Designing a minibinder for pterin-4-alpha-carbinolamine dehydratase

Target, pterin-4-alpha-carbinolamine dehydratase: MSTLNQAHCEACSAGAPQVSEAELPELLRQIPDWNIEVRDSVMQLEKVFLFKNFKFALAFTNAVGEIAEAEGHHPGLLTEWGKVTVTWWSHSIKGLHRNDFIMAARTDEVAAKAEGRK

Starting binder: DEIARLLRLFLRIAEENPDPRIILRNDRRRGERIEFEVDPDGFIVIRYEEDGKELIVRFSREQAREAIRVMEEVLNQ

This is the structural model for those sequences.
Amino acid sequence: MSTLNQAHCEACSAGAPQVSEAELPELLRQIPDWNIEVRDSVMQLEKVFLFKNFKFALAFTNAVGEIAEAEGHHPGLLTEWGKVTVTWWSHSIKGLHRNDFIMAARTDEVAAKAEGRK
Amino acid sequence: DEIARLLRLFLRIAEENPDPRIILRNDRRRGERIEFEVDPDGFIVIRYEEDGKELIVRFSREQAREAIRVMEEVLNQ
Repeated sequence: MSTLNQAHCEACSAGAPQVSEAELPELLRQIPDWNIEVRDSVMQLEKVFLFKNFKFALAFTNAVGEIAEAEGHHPGLLTEWGKVTVTWWSHSIKGLHRNDFIMAARTDEVAAKAEGRK
Repeated sequence: DEIARLLRLFLRIAEENPDPRIILRNDRRRGERIEFEVDPDGFIVIRYEEDGKELIVRFSREQAREAIRVMEEVLNQ
């Protein structure tokens, strides 16, 4: 069982350090199939989830939105017919915080219970 | 320097993760990206894509370390 999926997000101020390069391999092991995306020098966690149609994709999108509201940490969500792209990063530090890995792991749990996955 | 840093980070991640991937996107050019991955034979693969055109470079891990050294040396003149 991944320790990330049982953790809760912490407050992340603009001065908080990004996760270190030494920490990344271990954290990524806990969230397999999440990619590192670097956009405008901002490191982000991103994963694509596939669904049978738009209705299931939208329901998953809303479920991820609910955990985001509960933890006070919010992702990028791109919902298309049969496909949801979820992107986690911390805007205040323009990079990755442990919270992003926690939320990625919880996103995987939401996906595991989601209907209509392809 | 960003490419060298990401390649160094990628090598570290690849030691502990079986199928790592880092994707660098150039937000100044639409469709431009650089992808770091490991192929089935264990080589470090860098894929550069722009507007449907692709350049692929394969390195052994030692070649990748040397490329990092060269890039960092040039940047630190």

All structures and effects on binding were computed, not measured.

1. Leu24Ala with Asp27Ser was predicted to be severely damaging. Binder Leu24, on the first strand, had packed against target Val38, while binder Asp27, in the following loop, lay near the like-charged target Asp40. Alanine may have left Val38 poorly covered, but the design found no reliable binding mode to inspect. The starting binder remained the incumbent.

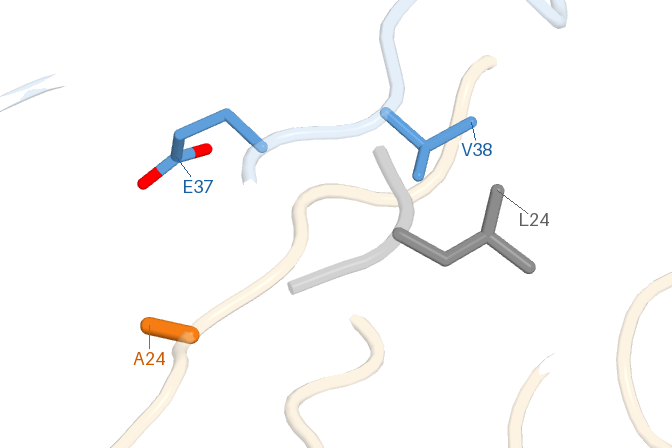
Leu24Ala overlaid on the incumbent's pose near target Glu37 and Val38, with the old side chain gray, the new one orange and target residues blue. Only one of the repeated predictions is pictured each time, with dashes for its possible hydrogen bonds; a bond that most other predictions lack is treated as absent in the text.

2. Combining Arg21Lys, Leu24Ile and Asp27Ser was also predicted to be very damaging. Binder Arg21, on the first strand, had rested against target Asn35 and paired its backbone with target Ile36. Lysine preserves the charge at 21 and isoleucine the hydrophobicity at 24, yet the complex could not be modelled with confidence.

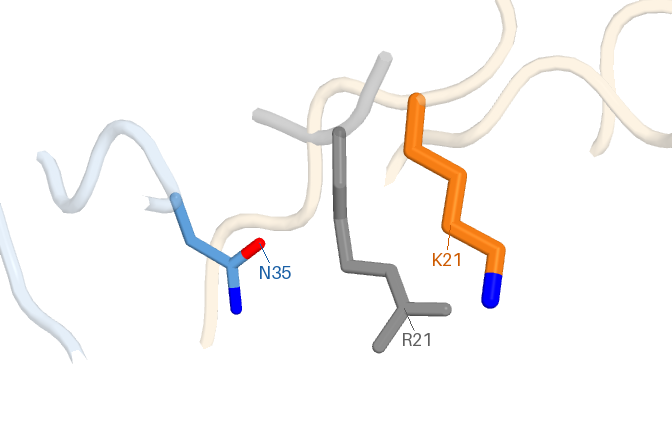
Arg21Lys overlaid on the incumbent's pose beside target Asn35.

3. Arg21Lys and Leu24Ile, this time with Asp27 retained, were predicted to be heavily damaging. The previous setback therefore did not require the serine. The binder's placement was again uncertain, and the old contacts with target Asn35 and Val38 did not explain why such conservative changes fared so poorly.

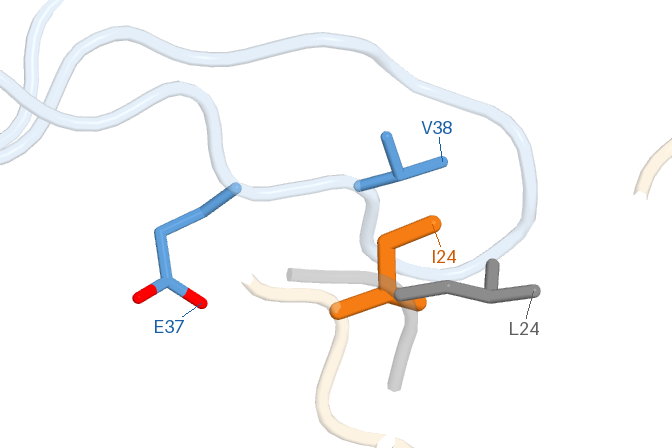
Leu24Ile overlaid on the incumbent's pose near target Glu37 and Val38.

4. The design carrying Leu6Phe, Asp27Ser and Ile68Val was predicted to be strongly damaging and had no dependable pose. Binder Leu6 reached target Val38 from the first helix, where a rigid ring might fit less easily. Binder Ile68, in the second helix, had no consistent contact with the target, so any effect there was probably indirect.

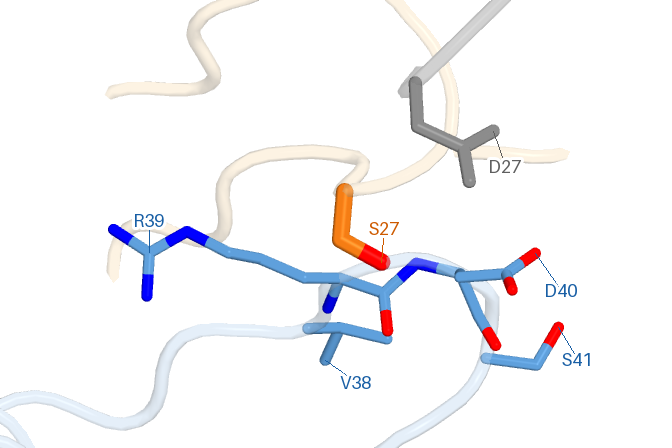
Asp27Ser overlaid on the incumbent's pose near target Val38, Arg39, Asp40 and Ser41.

5. Glu2Ala, Leu9Phe and Ile23Leu together were predicted to be severely damaging. On the binder's first helix, Glu2 had hydrogen-bonded to target Ser41, and Leu9 had nestled against target Glu21, Leu24 and Met43. Binder Ile23 had touched target Glu37 and paired its backbone with target Ile36 and Val38. Alanine cannot make that side-chain hydrogen bond, and leucine favors strands less than isoleucine does, but no trustworthy complex emerged to test either explanation.

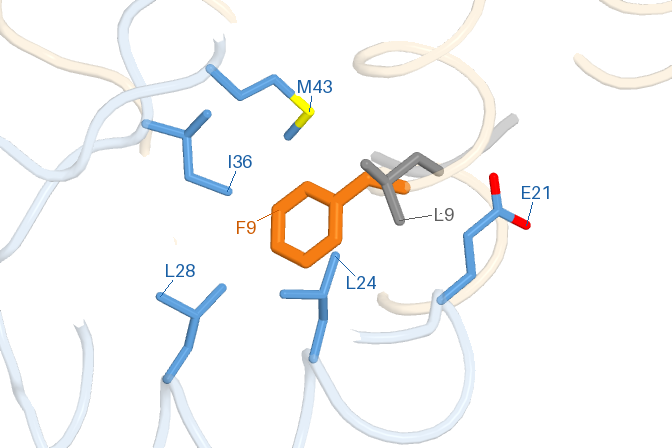
Leu9Phe with target Glu21, Leu24, Leu28, Ile36 and Met43.

6. For Arg21Trp with Arg25Trp, the predicted effect was highly damaging. Binder Arg25, on the first strand, had formed a salt bridge with target Glu37 and a backbone hydrogen bond with target Val38, while lying against the like-charged target Arg39. Tryptophan would remove that repulsion but forfeit the salt bridge, and the bulky rings may have suited this polar surface poorly. The binder did not dock convincingly.

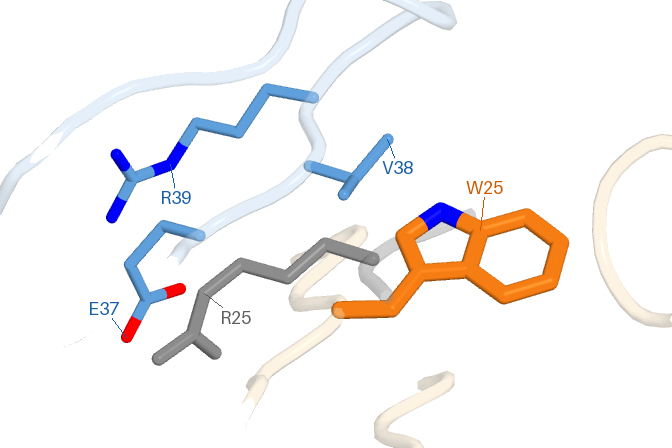
Arg25Trp overlaid on the incumbent's pose near target Glu37, Val38 and Arg39.

7. Ile13Val with Pro20Ile was predicted to be strongly advantageous, and this design became the incumbent. In the binder's first helix, Ile13 had contacted target Leu28, whereas Val13 reached both Leu28 and target Leu24. Binder Pro20, in the loop before the first strand, had made no lasting contact, but Ile20 settled against target Leu28 and Asn35. Binder Arg12 gained a salt bridge with target Glu21, and the backbone of binder Arg21 gained a hydrogen bond to target Asn35, although binder Glu16 lost its salt bridge with target Arg29. Fuller hydrophobic cover around target Leu28 plausibly helped, as might replacing a proline next to the strand, but the changes were not tested separately.

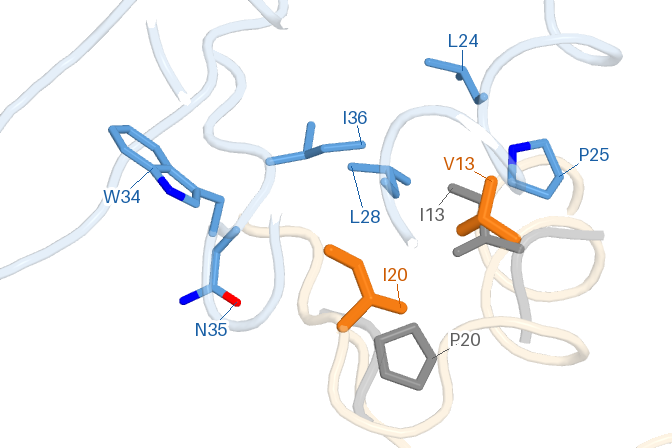
Ile13Val and Pro20Ile with target Leu24, Pro25, Leu28, Trp34, Asn35 and Ile36.

8. Pairing Leu9Phe with Arg25Lys was predicted to be very damaging relative to the new incumbent, leaving the binding mode unresolved. As in design 5, phenylalanine may have crowded the site formed by target Glu21, Leu24 and Met43. Alternatively, lysine may have bridged to target Glu37 less well than arginine's broader charged group.

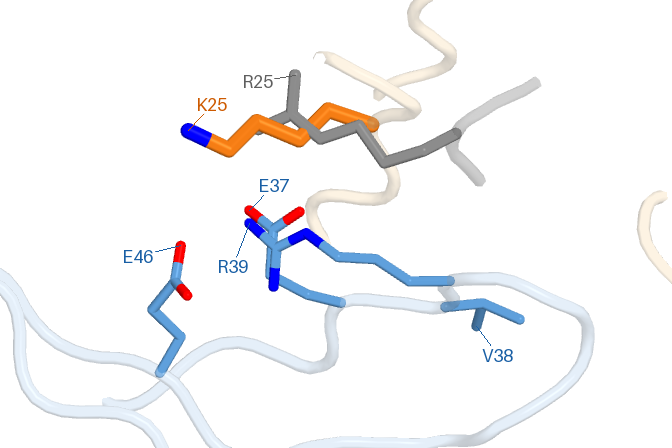
Arg25Lys overlaid on the incumbent's pose near target Glu37, Val38, Arg39 and Glu46.

9. Leu9Glu and Arg21Val were predicted to be badly damaging, with no credible placement of the binder. Glutamate would put a negative charge against hydrophobic target Leu24 and Met43 and beside acidic target Glu21, a likely mismatch. Valine also shortened the side chain that had lain along target Asn35.

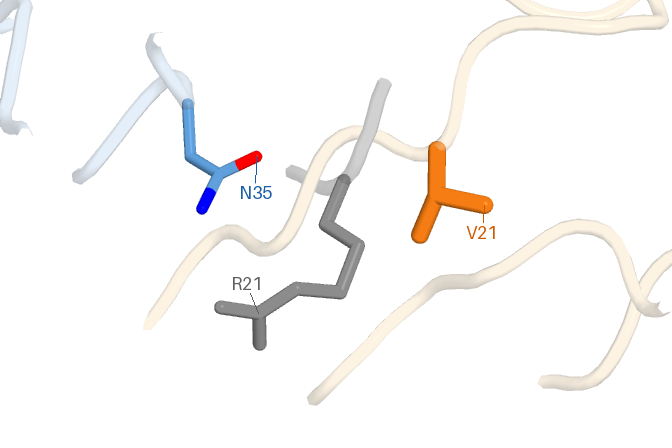
Arg21Val overlaid on the incumbent's pose beside target Asn35.

10. Leu6Arg, Arg21Lys and Ile23Val proved severely damaging in the prediction. Binder Lys21 and Val23 kept their predecessors' contacts along the target strand. Binder Arg6, however, gave up leucine's contact with target Val38, instead touching target Met43 and hydrogen-bonding to the backbone of target Ser41. The binder shifted, and its Arg12 lost the salt bridge with target Glu21. This cast suspicion on position 6 without isolating it.

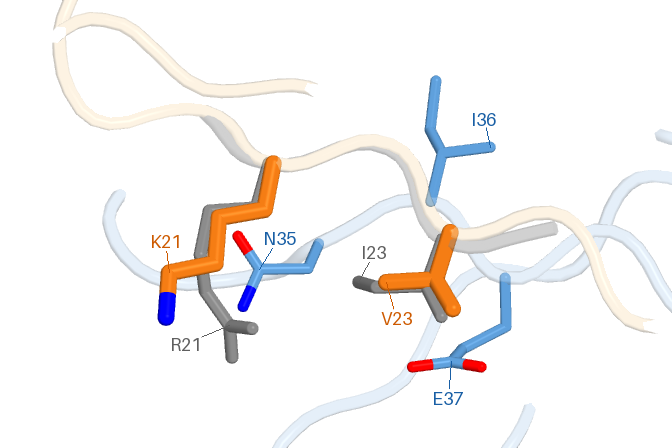
Ile23Val and Arg21Lys with target Asn35, Ile36 and Glu37.

11. The combination of Arg21Asn and Asp27Tyr was predicted to be heavily damaging. Tyrosine removed the negative charge near target Asp40 but put a large ring in the binder's loop, while asparagine offered less length to lay against target Asn35. With the pose in doubt, neither could be singled out.

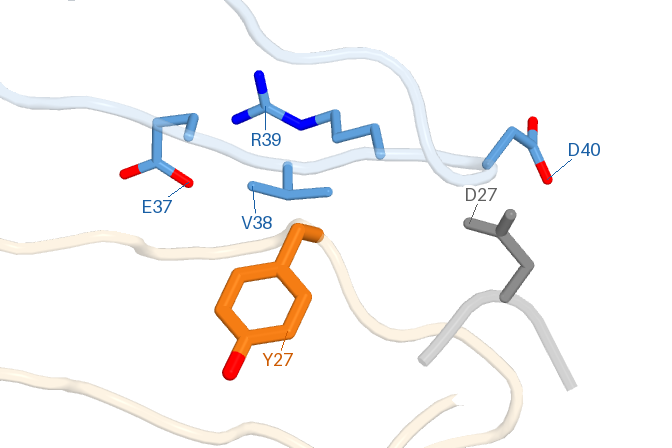
Asp27Tyr overlaid on the incumbent's pose near target Glu37, Val38, Arg39 and Asp40.

12. Arg21Glu plus Ile23Leu was predicted to be strongly damaging, and no well-defined complex formed. Both positions had paired their backbones with the target strand. Reversing the charge beside target Asn35, not far from acidic target Glu37, or losing a strand-favoring branched residue could have unsettled that pairing.

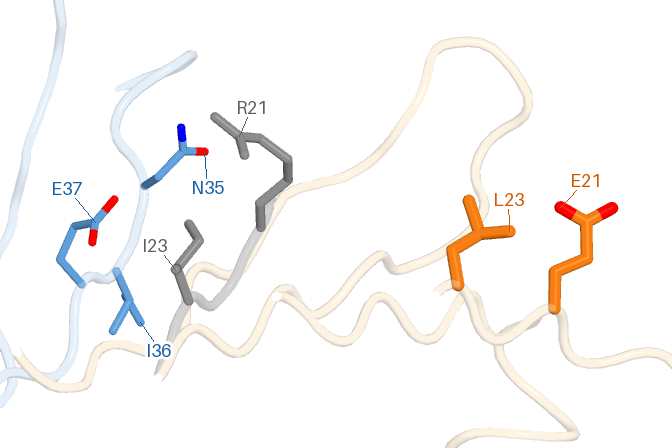
Ile23Leu and Arg21Glu overlaid on the incumbent's pose near target Asn35, Ile36 and Glu37.

13. Val13His, Ile23Met and Leu24His were together predicted to be very damaging. The histidines put polar rings where aliphatic side chains had met target Leu24, Leu28 and Val38, and methionine brought more flexibility beside target Glu37. Poorer hydrophobic packing was a reasonable guess, though the model gave no firm pose.

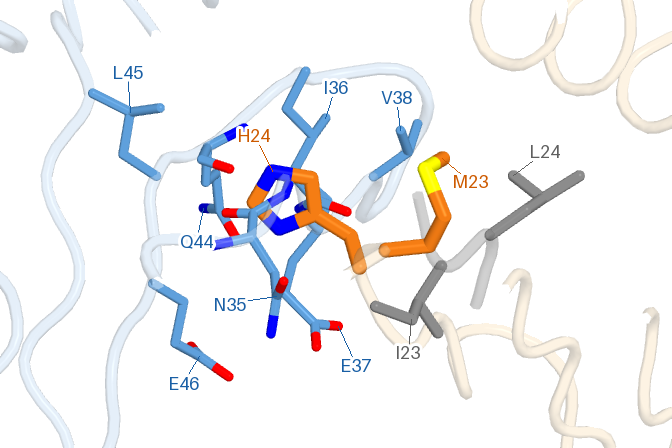
Ile23Met and Leu24His overlaid on the incumbent's pose near the target strand from Asn35 to Val38.

14. Leu7Phe with Asp27Ser was predicted to be severely damaging and left the binder's position uncertain. Binder Leu7, in the first helix, had no regular contact with the target, and serine should have eased repulsion from target Asp40. The contacts thus offered no explanation, although phenylalanine might have disturbed the binder's own packing.

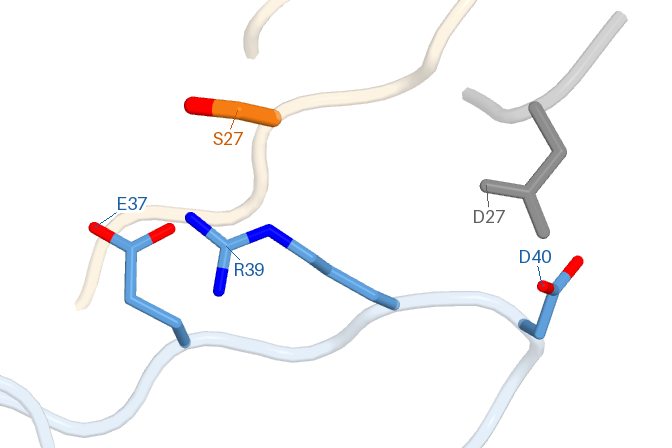
Asp27Ser overlaid on the incumbent's pose near target Glu37, Arg39 and Asp40.

15. Arg12Phe with Arg21Lys was predicted to be advantageous, and both changes entered the incumbent. Binder Arg12, on the first helix, had touched target Glu21 and Ala22 and formed a salt bridge with the former. Phe12 gave up Glu21 and lay against target Ala22 and Pro25, a nonpolar surface well suited to an aromatic ring. Binder Lys21 preserved arginine's contacts with target Asn35 and Ile36. The contacts therefore pointed toward phenylalanine, though it was never tried alone.

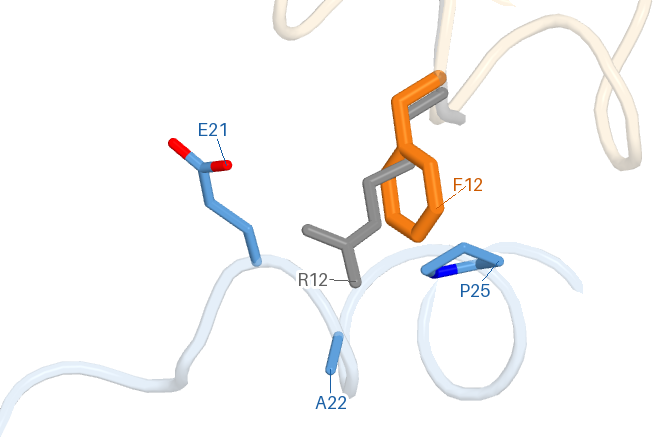
Arg12Phe with target Glu21, Ala22 and Pro25.

16. Ala14Ser, Leu24Ile and Asp27Ser were predicted to be advantageous and were carried forward. Position 14, in the binder's first helix, made no sustained target contact before or after, and binder Ile24 met target Val38 as leucine had. Binder Ser27 replaced a like-charge encounter with hydrogen bonding to target Asp40 through both backbone and side chain. The backbone of binder Arg25 also bonded to Asp40, extending the strand pairing. That offered a plausible reason for the gain, but Asp27Ser and Leu24Ile had each appeared in much poorer designs, so their value probably depended on the surrounding sequence.

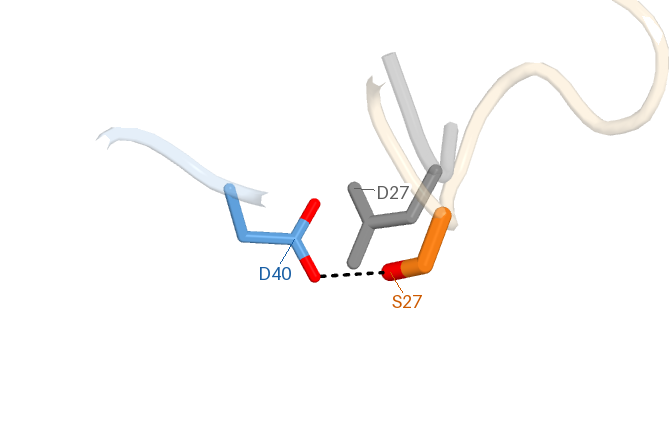
Asp27Ser with target Asp40.

Design 16 was the best overall, with a confidently modelled interface and a large predicted advantage over the start. It carried Arg12Phe, Ile13Val, Ala14Ser, Pro20Ile, Arg21Lys, Leu24Ile and Asp27Ser.

Final binder: DEIARLLRLFLFVSEENPDIKIIIRNSRRRGERIEFEVDPDGFIVIRYEEDGKELIVRFSREQAREAIRVMEEVLNQ

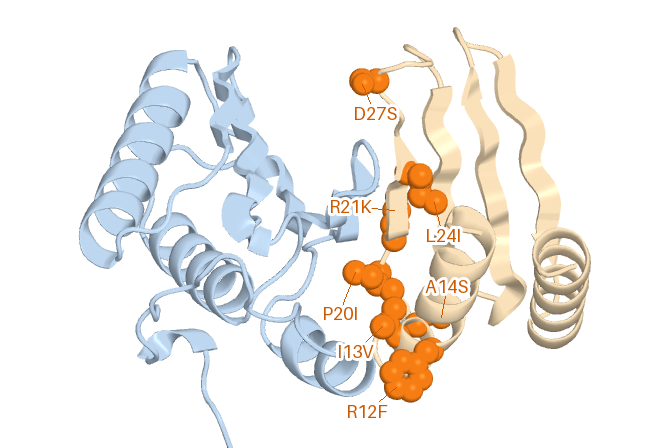
The final complex, with the target pale blue, the binder pale orange and side chains differing from the start as orange spheres.

The predictions favored a binder whose strand, at positions 21 to 25, paired its backbone with the target from Asn35 to Asp40. That meant lysine or arginine at 21, isoleucine at 23, aliphatic residues at 22 and 24 against target Ile36 and Val38, and Arg25 bridging to target Glu37. In the final context, a small, neutral hydrogen-bonding residue at 27 suited target Asp40.

Alongside, they favored a hydrophobic face: binder Leu6 on target Val38, Leu9 on target Leu24 and Met43, Phe12 on target Ala22 and Pro25, and Val13 and Ile20 around target Leu28. Polar residues lined the edges, with binder Glu2 bonding to target Ser41 and binder Asn17 to the backbone of target Pro25 and Arg29.

The predictions disfavored designs with charged or aromatic residues at binder positions 6 and 9, histidines at 13 and 24, or a replacement for Arg25. Because every change came with others, these were cautions about combinations, and even conservative changes fared differently from one background to another.